# Reading a Nanobody Interface on a DUF3173 Domain

The target is a DUF3173 domain-containing protein from Flavobacteriales.

Target sequence: MKKTNTYEPIDREIVKQMSIDIQAYLVENNLERVKTKDLMPFLIEKGYFPHDRKKGYPLRQILNDLERSEELSLLPQASPEKLEVEREKDKSKKISTYWYFNPVK

Starting nanobody, numbered sequentially along the chain: EVQLQASGGGLVQAGGSLRLSCAASGSVSRFLTIAWYRQSPGKERELVAKSVVGNINYADSVKGRFTISNDAAKNTVDLQMNSLKPEDTAVYYCNAVPPAGPGLDYLTNRVWGQGTQVTVSS

The two are predicted to dock like this:
Amino acid sequence: MKKTNTYEPIDREIVKQMSIDIQAYLVENNLERVKTKDLMPFLIEKGYFPHDRKKGYPLRQILNDLERSEELSLLPQASPEKLEVEREKDKSKKISTYWYFNPVK
Amino acid sequence: EVQLQASGGGLVQAGGSLRLSCAASGSVSRFLTIAWYRQSPGKERELVAKSVVGNINYADSVKGRFTISNDAAKNTVDLQMNSLKPEDTAVYYCNAVPPAGPGLDYLTNRVWGQGTQVTVSS
Repeated sequence: MKKTNTYEPIDREIVKQMSIDIQAYLVENNLERVKTKDLMPFLIEKGYFPHDRKKGYPLRQILNDLERSEELSLLPQASPEKLEVEREKDKSKKISTYWYFNPVK
Repeated sequence: EVQLQASGGGLVQAGGSLRLSCAASGSVSRFLTIAWYRQSPGKERELVAKSVVGNINYADSVKGRFTISNDAAKNTVDLQMNSLKPEDTAVYYCNAVPPAGPGLDYLTNRVWGQGTQVTVSS
């Protein structure tokens, strides 16, 4: 009988703590419109991720999970921007999401 | 695969103390969350104490009496329980969310340990 690894939804308490830490970081450094890749060094230092991969992919996985579960409000610093992108493989067009972080008021 | 083992339960008189330990096969200092839960007969499992990326919270019913901490020498997460009451009688469980495994950037499984019985007599 084979074991199945099932992944739980992202822990909401981790996301809430991440929001608190991101907010403080953005305000203390007067930052706005920060990309996921540029937050990764800070989040790694805080202990959220062991390392970066694909320039911010670990954080984008969280954002995608939150968007799918309709819980983006847990990380209100994040704002999606939807852009139409042409695929290299077959020249088809698809909507890609780019994430930017701003302090909340 | 990270494995957890809760231990340290037993019989204690009201007002007494016990220290539970949650031993892990991986380094506990790298866990994203660690939590203690308890379940009394006929009741749902309830949160007792948790640490979320170093932020610690307690259930109101145990605040001021219980303390969660790491023991680096033993590689355990401990729950110190003081001023025990008969209402604290339960099976106590630990769980954790370890860091992402190989090939995963963040998607992590919550891992549960086996429980340990705590019985507080009056």

Everything said here about structure or binding comes from computational prediction, not from measurement.

## The end of CDR3 and the CDR2 loop

Problem: Arg110, late in the binder's CDR3 loop, forms a salt bridge with the target's Asp11. The first mutant carries R110K. Does a shorter positive side chain serve as well?

Solution: This mutant is expected to be a weaker binder, so the starting design remains the best design so far. The model settles on no reliable placement, leaving no new contacts to read. Lysine is also positively charged, so loss of charge cannot be the reason, and the cause stays open.

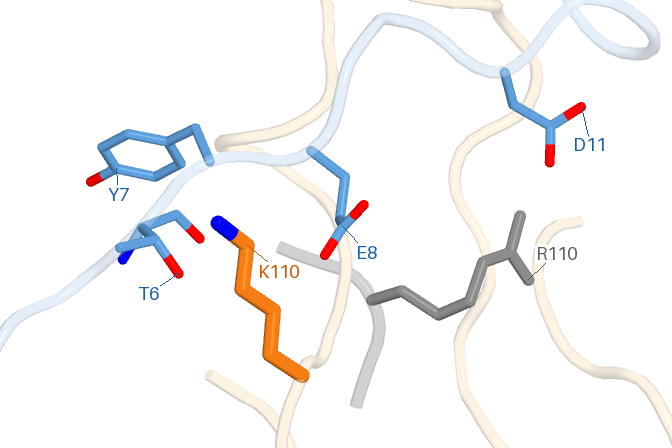
Close-up of R110K laid onto the earlier design's pose, with the old side chain gray, the new one orange and the target's Thr6, Tyr7, Glu8 and Asp11 blue. These views use one predicted model apiece and draw its polar contacts as dashes; the description keeps to bonds found in a majority of the models.

Problem: Ile56 sits in the binder's CDR2 and has no steady contact with the target. The next mutant is I56P. Can a residue that touches nothing matter?

Solution: The calculation disfavors it, and the substitution is dropped. Again no dependable pose emerges. Proline's rigid ring may disturb the loop's shape, though this is only an inference.

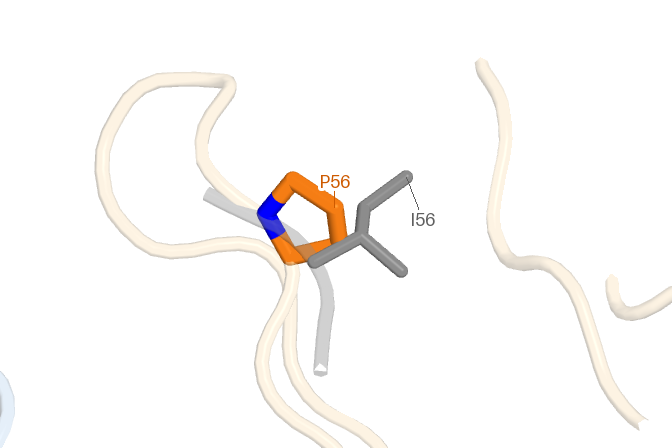
Close-up of I56P, where no target residue is near enough to be drawn.

Problem: Now three substitutions arrive together on the starting design: V52I + A100Y + R110K. In CDR2, Val52 packs against the target's Glu13 and Ile14. In CDR3, Ala100 has no steady contact, and Arg110 pairs with Asp11. What does the combination do?

Solution: Predicted affinity rises, and all three substitutions are carried forward. Ile52 adds contact with Gln17. Tyr100 packs against Ile10, Ile14 and Phe49 and forms a backbone-to-backbone hydrogen bond with Tyr48, while Lys110 only grazes Glu8. The pose shifts, and the binder's Asp105 loses its salt bridge with Arg53. Tyrosine's large aromatic ring probably covers nonpolar surface that alanine could not, but the gain belongs to the trio.

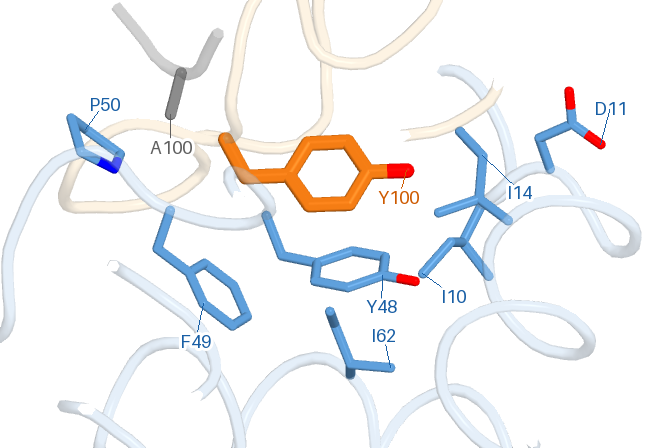
Close-up of A100Y with the target's Ile10, Asp11, Ile14, Tyr48, Phe49, Pro50 and Ile62.

## The CDR3 tip and CDR1

Problem: The next mutant combines Y100H + P102L + T108Y, all in CDR3. Tyr100 has the contacts just described, Pro102 packs against the target's His51 and Arg53, and Thr108 lightly meets Glu8. Will the loop tolerate these exchanges?

Solution: A large predicted loss follows, and none of the three is kept. No trustworthy pose is available. Histidine is smaller and more polar than tyrosine, which may suit the nonpolar surroundings of position 100 less well, but the three effects cannot be separated.

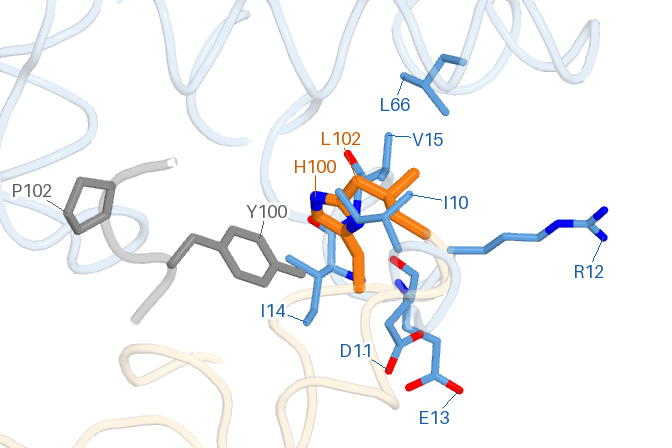
Close-up of Y100H and P102L laid onto the earlier design's pose, with the target's Ile10, Asp11, Arg12, Glu13, Ile14, Val15 and Leu66.

Problem: Leu32 in the binder's CDR1 packs against the target's Ile14 and Tyr48, close to where Tyr100 sits. What happens with L32R + Y100V?

Solution: The pair is predicted to be strongly deleterious, and the best design so far stands. The model gives no firm placement. One substitution puts a charge beside nonpolar Ile14 and the other removes an aromatic ring; either could contribute.

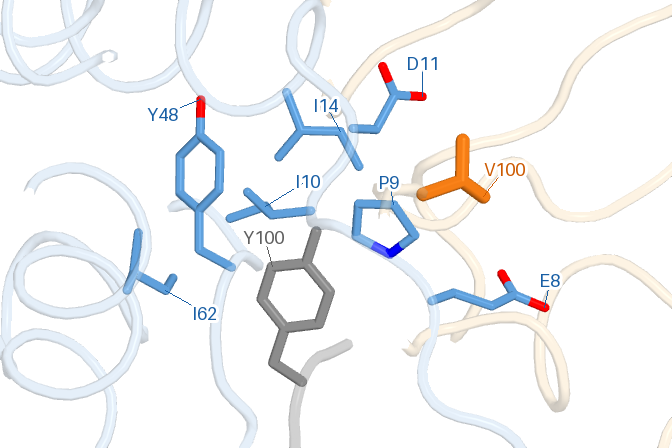
Close-up of Y100V laid onto the earlier design's pose, with the target's Glu8, Pro9, Ile10, Asp11, Ile14, Tyr48 and Ile62.

Problem: Gly101 in CDR3 comes near the target's Pro50, and Leu104 comes near Tyr7 and Gln61, neither making firm contact. The mutant is G101M + L104G. Is moving bulk from one position to the other worthwhile?

Solution: The calculation favors it, and both substitutions are carried forward. Met101 packs against Pro50, His51 and Pro58, while Gly104 has no steady contact. Neighboring Pro102 gains packing on Tyr57, Pro58 and Gln61. A long nonpolar side chain probably suits this proline-lined surface, though the pair was tested only together.

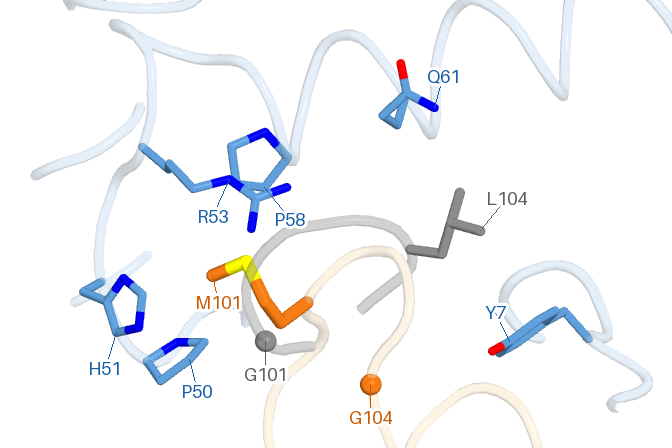
Close-up of G101M and L104G with the target's Tyr7, Pro50, His51, Arg53, Pro58 and Gln61.

Problem: Thr33 in CDR1 packs against the target's Ile14. The next mutant, T33R, brings a positive charge near acidic Asp11. Does that help?

Solution: The mutant is expected to be a weaker binder and is set aside. Arg33 does form a salt bridge with Asp11, but the binder's Lys50 loses its own to the same residue, and the packing on Ile14 goes too. The new charge pair seems to replace an old one rather than add to it.

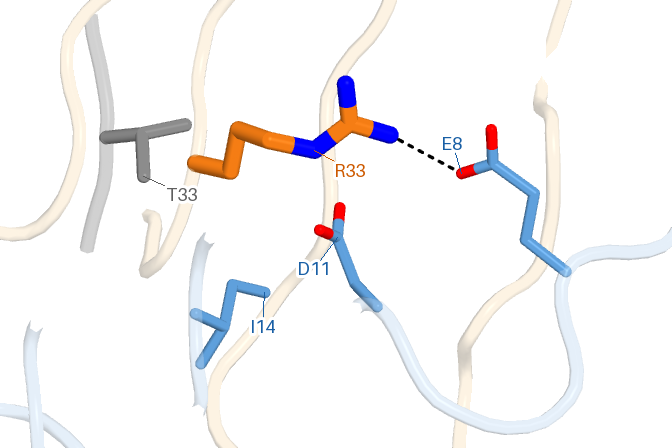
Close-up of T33R with the target's Glu8, Asp11 and Ile14.

Problem: Three neighbors at the CDR3 tip change in P99F + Y100A + M101G. Pro99 packs against the target's Phe49 and Pro50; Tyr100 against Ile10, Phe49 and Ile62, with its backbone bonded to Tyr48; and Met101 against Pro50, His51 and Pro58. Can a phenylalanine make up for two smaller side chains?

Solution: Predicted affinity falls sharply, and the tip stays as it was. No confident arrangement can be examined. Removing two large side chains probably uncovers nonpolar target surface, though the share of each substitution is unknown.

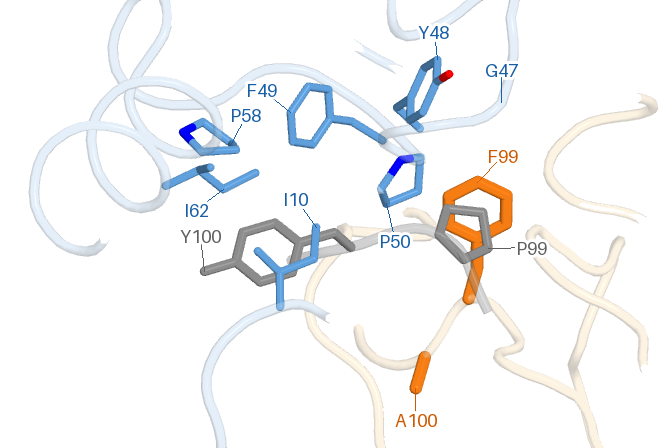
Close-up of P99F and Y100A laid onto the earlier design's pose, with the target's Ile10, Gly47, Tyr48, Phe49, Pro50, Pro58 and Ile62.

## CDR2 and the start of CDR3

Problem: In CDR2, Ile52 packs against the target's Glu13, Ile14 and Gln17, and Val53 against Lys46, Gly47 and Tyr48. The mutant I52T + V53Q makes both side chains polar. Is that acceptable here?

Solution: It is predicted to be far worse, so both nonpolar residues remain. No reliable pose shows where the new side chains go. The likely problem is lost nonpolar packing, shared between the two positions in unknown proportion.

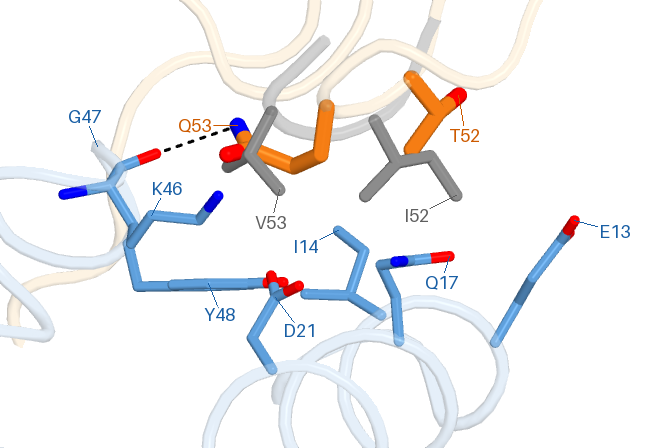
Close-up of V53Q and I52T with the target's Glu13, Ile14, Gln17, Asp21, Lys46, Gly47 and Tyr48.

Problem: Pro98, at the start of CDR3, makes no steady contact with the target. What does P98L alone do?

Solution: A large predicted gain results, and P98L is carried forward. Leu98 makes no steady contact either, so the effect looks indirect. The pose shifts: Glu1 packs against Asn5, the backbone of Val2 hydrogen-bonds to Asn5, and Arg30 packs against Gly47, while Lys50 loses its salt bridge with Asp11. Losing proline's rigid ring may let the loop settle differently.

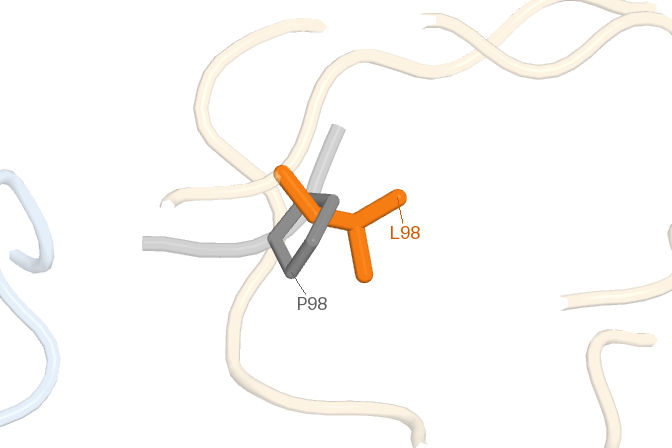
Close-up of P98L, where no target residue is near enough to be drawn.

## Tyr106 and the loops around it

Problem: Tyr106 in CDR3 packs against the target's Ile10, Phe49, Pro58 and Ile62. Its side chain hydrogen-bonds to the backbone of Tyr48, and its own backbone bonds to Gln61. Thr108 pairs backbone to backbone with Glu8, also reaches that backbone with its side chain, and packs on Ile10. Leu32 still packs on Ile14 and Tyr48. What follows from L32R + Y106Q + T108I?

Solution: The mutant is strongly disfavored and goes no further. Arg32 keeps Ile14 and bonds to Tyr48's backbone, and Ile108 packs more widely, but Gln106 loses Ile10, Pro58 and the bond to Tyr48. Glutamine's lack of an aromatic ring is a plausible weakness, not an isolated cause.

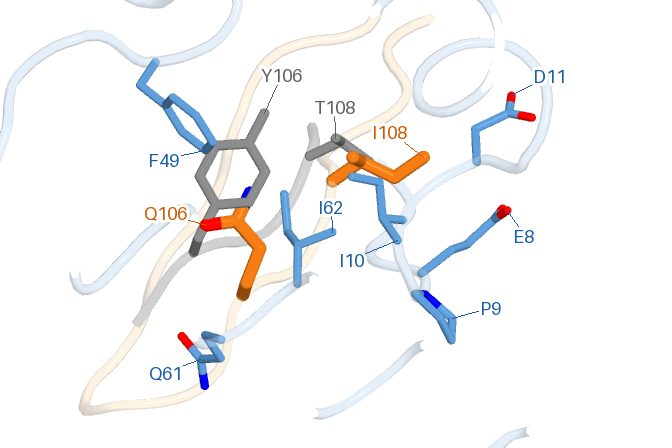
Close-up of Y106Q and T108I with the target's Glu8, Pro9, Ile10, Asp11, Phe49, Gln61 and Ile62.

Problem: Consider L32Q + I52V + D105L. Leu32 and Ile52 keep the packing already described, and Asp105 in CDR3 hydrogen-bonds to the target's Tyr57. How does this mutant compare?

Solution: It is expected to be a weaker binder, and the best design so far is unchanged. Gln32 keeps Ile14 and bonds to Tyr48's backbone, and Val52 keeps all its partners. Leu105 merely skims Tyr57 and Gln61; its nonpolar side chain cannot replace aspartate's hydrogen bond, which may be part of the loss.

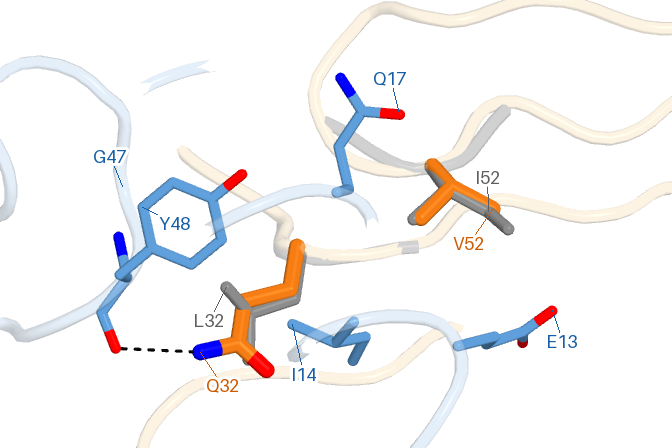
Close-up of I52V and L32Q with the target's Glu13, Ile14, Gln17, Gly47 and Tyr48.

Problem: Gly104 lies near the target's Arg53 and Tyr57, and Leu107 packs against Glu8 and Pro9. Is there room in CDR3 for G104R + L107F?

Solution: Predicted affinity drops by a wide margin, and neither is adopted. Arg104 just reaches Tyr7, and Phe107 has no steady contact. Elsewhere, Asn55 loses its hydrogen bond to Gln17 and Pro99 its packing on Pro50. The added bulk may fit poorly, but the two substitutions are not separated.

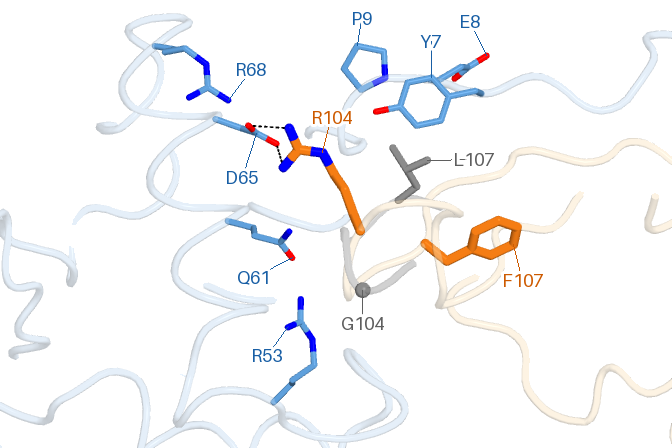
Close-up of L107F and G104R with the target's Tyr7, Glu8, Pro9, Arg53, Gln61, Asp65 and Arg68.

Problem: Lys110 now packs on the target's Glu8, forms salt bridges with Glu8 and Asp11, and pairs backbone to backbone with Thr6. The mutant Y106W + K110G changes it along with Tyr106. Would a larger aromatic ring compensate for glycine?

Solution: The calculation says no, by a large margin, and both original residues stay. Trp106 keeps its hydrogen bonds but loses Pro58; Gly110 keeps only the backbone pairing. Having no side chain, glycine cannot answer the two acidic residues, a likely contributor.

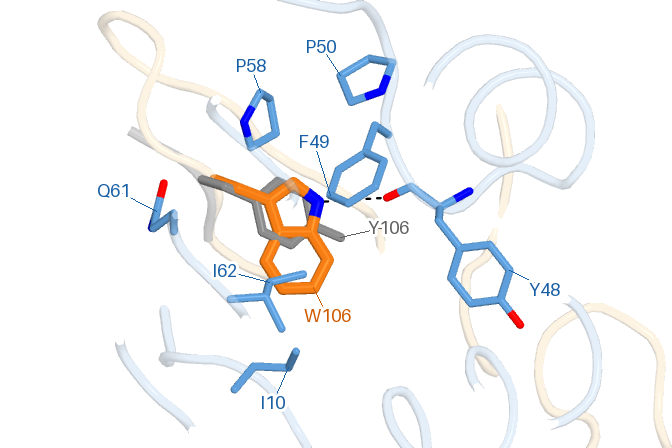
Close-up of Y106W with the target's Ile10, Tyr48, Phe49, Pro50, Pro58, Gln61 and Ile62.

## From the CDR3 tip to CDR1

Problem: V53I + P99V + M101L exchanges nonpolar residues for other nonpolar ones. Val53 packs on the target's Gln17 and Tyr48, Pro99 on Pro50, and Met101 on Pro50, His51 and Pro58. Are such close relatives interchangeable?

Solution: Not according to the prediction, which is far worse; the trio is rejected. Val99 and Leu101 keep their partners, and Ile53 trades Gln17 for Lys46. More distant contacts by Glu1, Arg30 and Leu107 disappear, but the contacts do not really explain so large a loss.

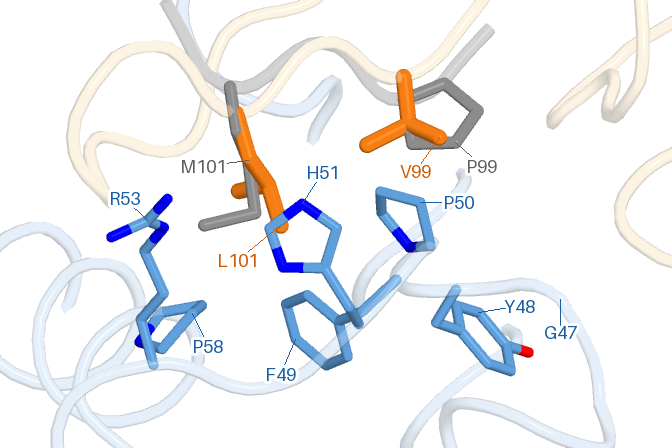
Close-up of M101L and P99V with the target's Gly47, Tyr48, Phe49, Pro50, His51, Arg53 and Pro58.

Problem: Tyr100 now packs on the target's Tyr7, while Tyr106 and Thr108 keep the roles described earlier. What becomes of Y100F + Y106D + T108Y?

Solution: The mutant is predicted to be strongly deleterious and is not kept. Phe100 only skirts Tyr48, Phe49 and Pro50, while Asp106 and Tyr108 have no steady contact. A small charged side chain is probably a poor substitute for Tyr106 among nonpolar residues, though the other changes may matter too.

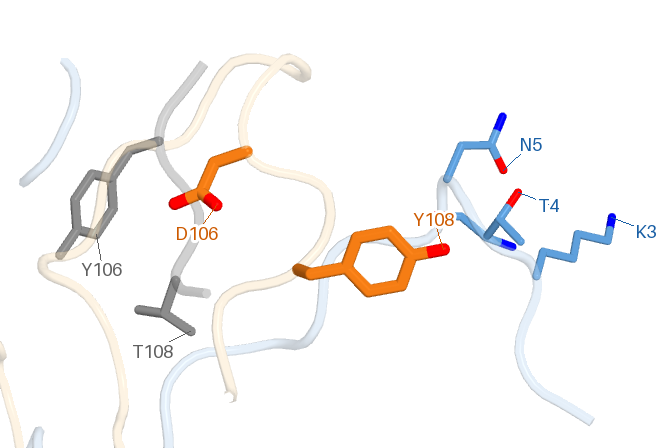
Close-up of Y106D and T108Y, with the old binder laid onto the new pose and the target's Lys3, Thr4 and Asn5.

Problem: Arg30 in CDR1 hydrogen-bonds through its side chain to the backbone of the target's Glu45 and packs on Gly47. Asn55 in CDR2 bonds to Gln17, and Gly104 sits loosely near Arg53 and Tyr57. How does R30L + N55Y + G104Q fare?

Solution: It shows a predicted loss, and no substitution is retained. Leu30 packs on Phe49 and Pro50, and Tyr55 gains Asp21 and Lys46, yet Ile52 and Val53 lose Gln17 and Met101 loses Pro50. With gains and losses side by side, the contacts give no clear reason.

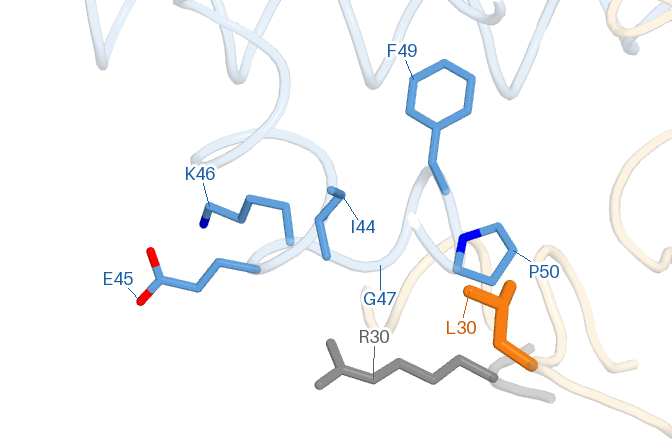
Close-up of R30L with the target's Ile44, Glu45, Lys46, Gly47, Phe49 and Pro50.

## The final design

The overall best carries V52I + P98L + A100Y + G101M + L104G + R110K and is predicted to bind far more strongly than the start.

Final sequence: EVQLQASGGGLVQAGGSLRLSCAASGSVSRFLTIAWYRQSPGKERELVAKSIVGNINYADSVKGRFTISNDAAKNTVDLQMNSLKPEDTAVYYCNAVLPYMPGGDYLTNKVWGQGTQVTVSS

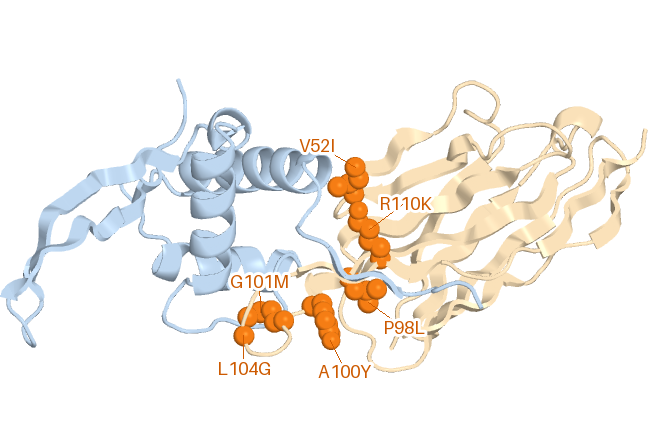
The whole final complex, with the target pale blue, the binder pale orange and the side chains that differ from the start shown as orange spheres.

## What this target wants from a binder

The predictions favor a nonpolar, partly aromatic CDR3 surface. Tyr106 is central, packing among Ile10, Phe49, Pro58 and Ile62; glutamine, tryptophan and aspartate all appear in weaker mutants there, always with other changes. Tyr100 and Met101 likewise belong to the best design, and every replacement tried at either fares worse in company.

Around Ile14, the predictions favor nonpolar Leu32 and Ile52. Polar replacements at 32 accompany losses even when they gain a hydrogen bond. Thr33 is a clearer case: arginine alone is disfavored.

Near Glu8 and Asp11, a positive side chain at 110 makes sense, but lysine's value depends on context: alone it is unfavorable in the starting design, yet it belongs to the best one. Asp105 and Asn55 offer hydrogen bonds to Tyr57 and Gln17, and mutants that replace them are weaker.

Loop shape deserves equal care. P98L helps on its own without touching the target, while I56P alone hurts. The predictions advise against polar or charged groups in the nonpolar patches, bulk at Gly104, and proline at 56, though the evidence on Gly104 comes only from combined substitutions.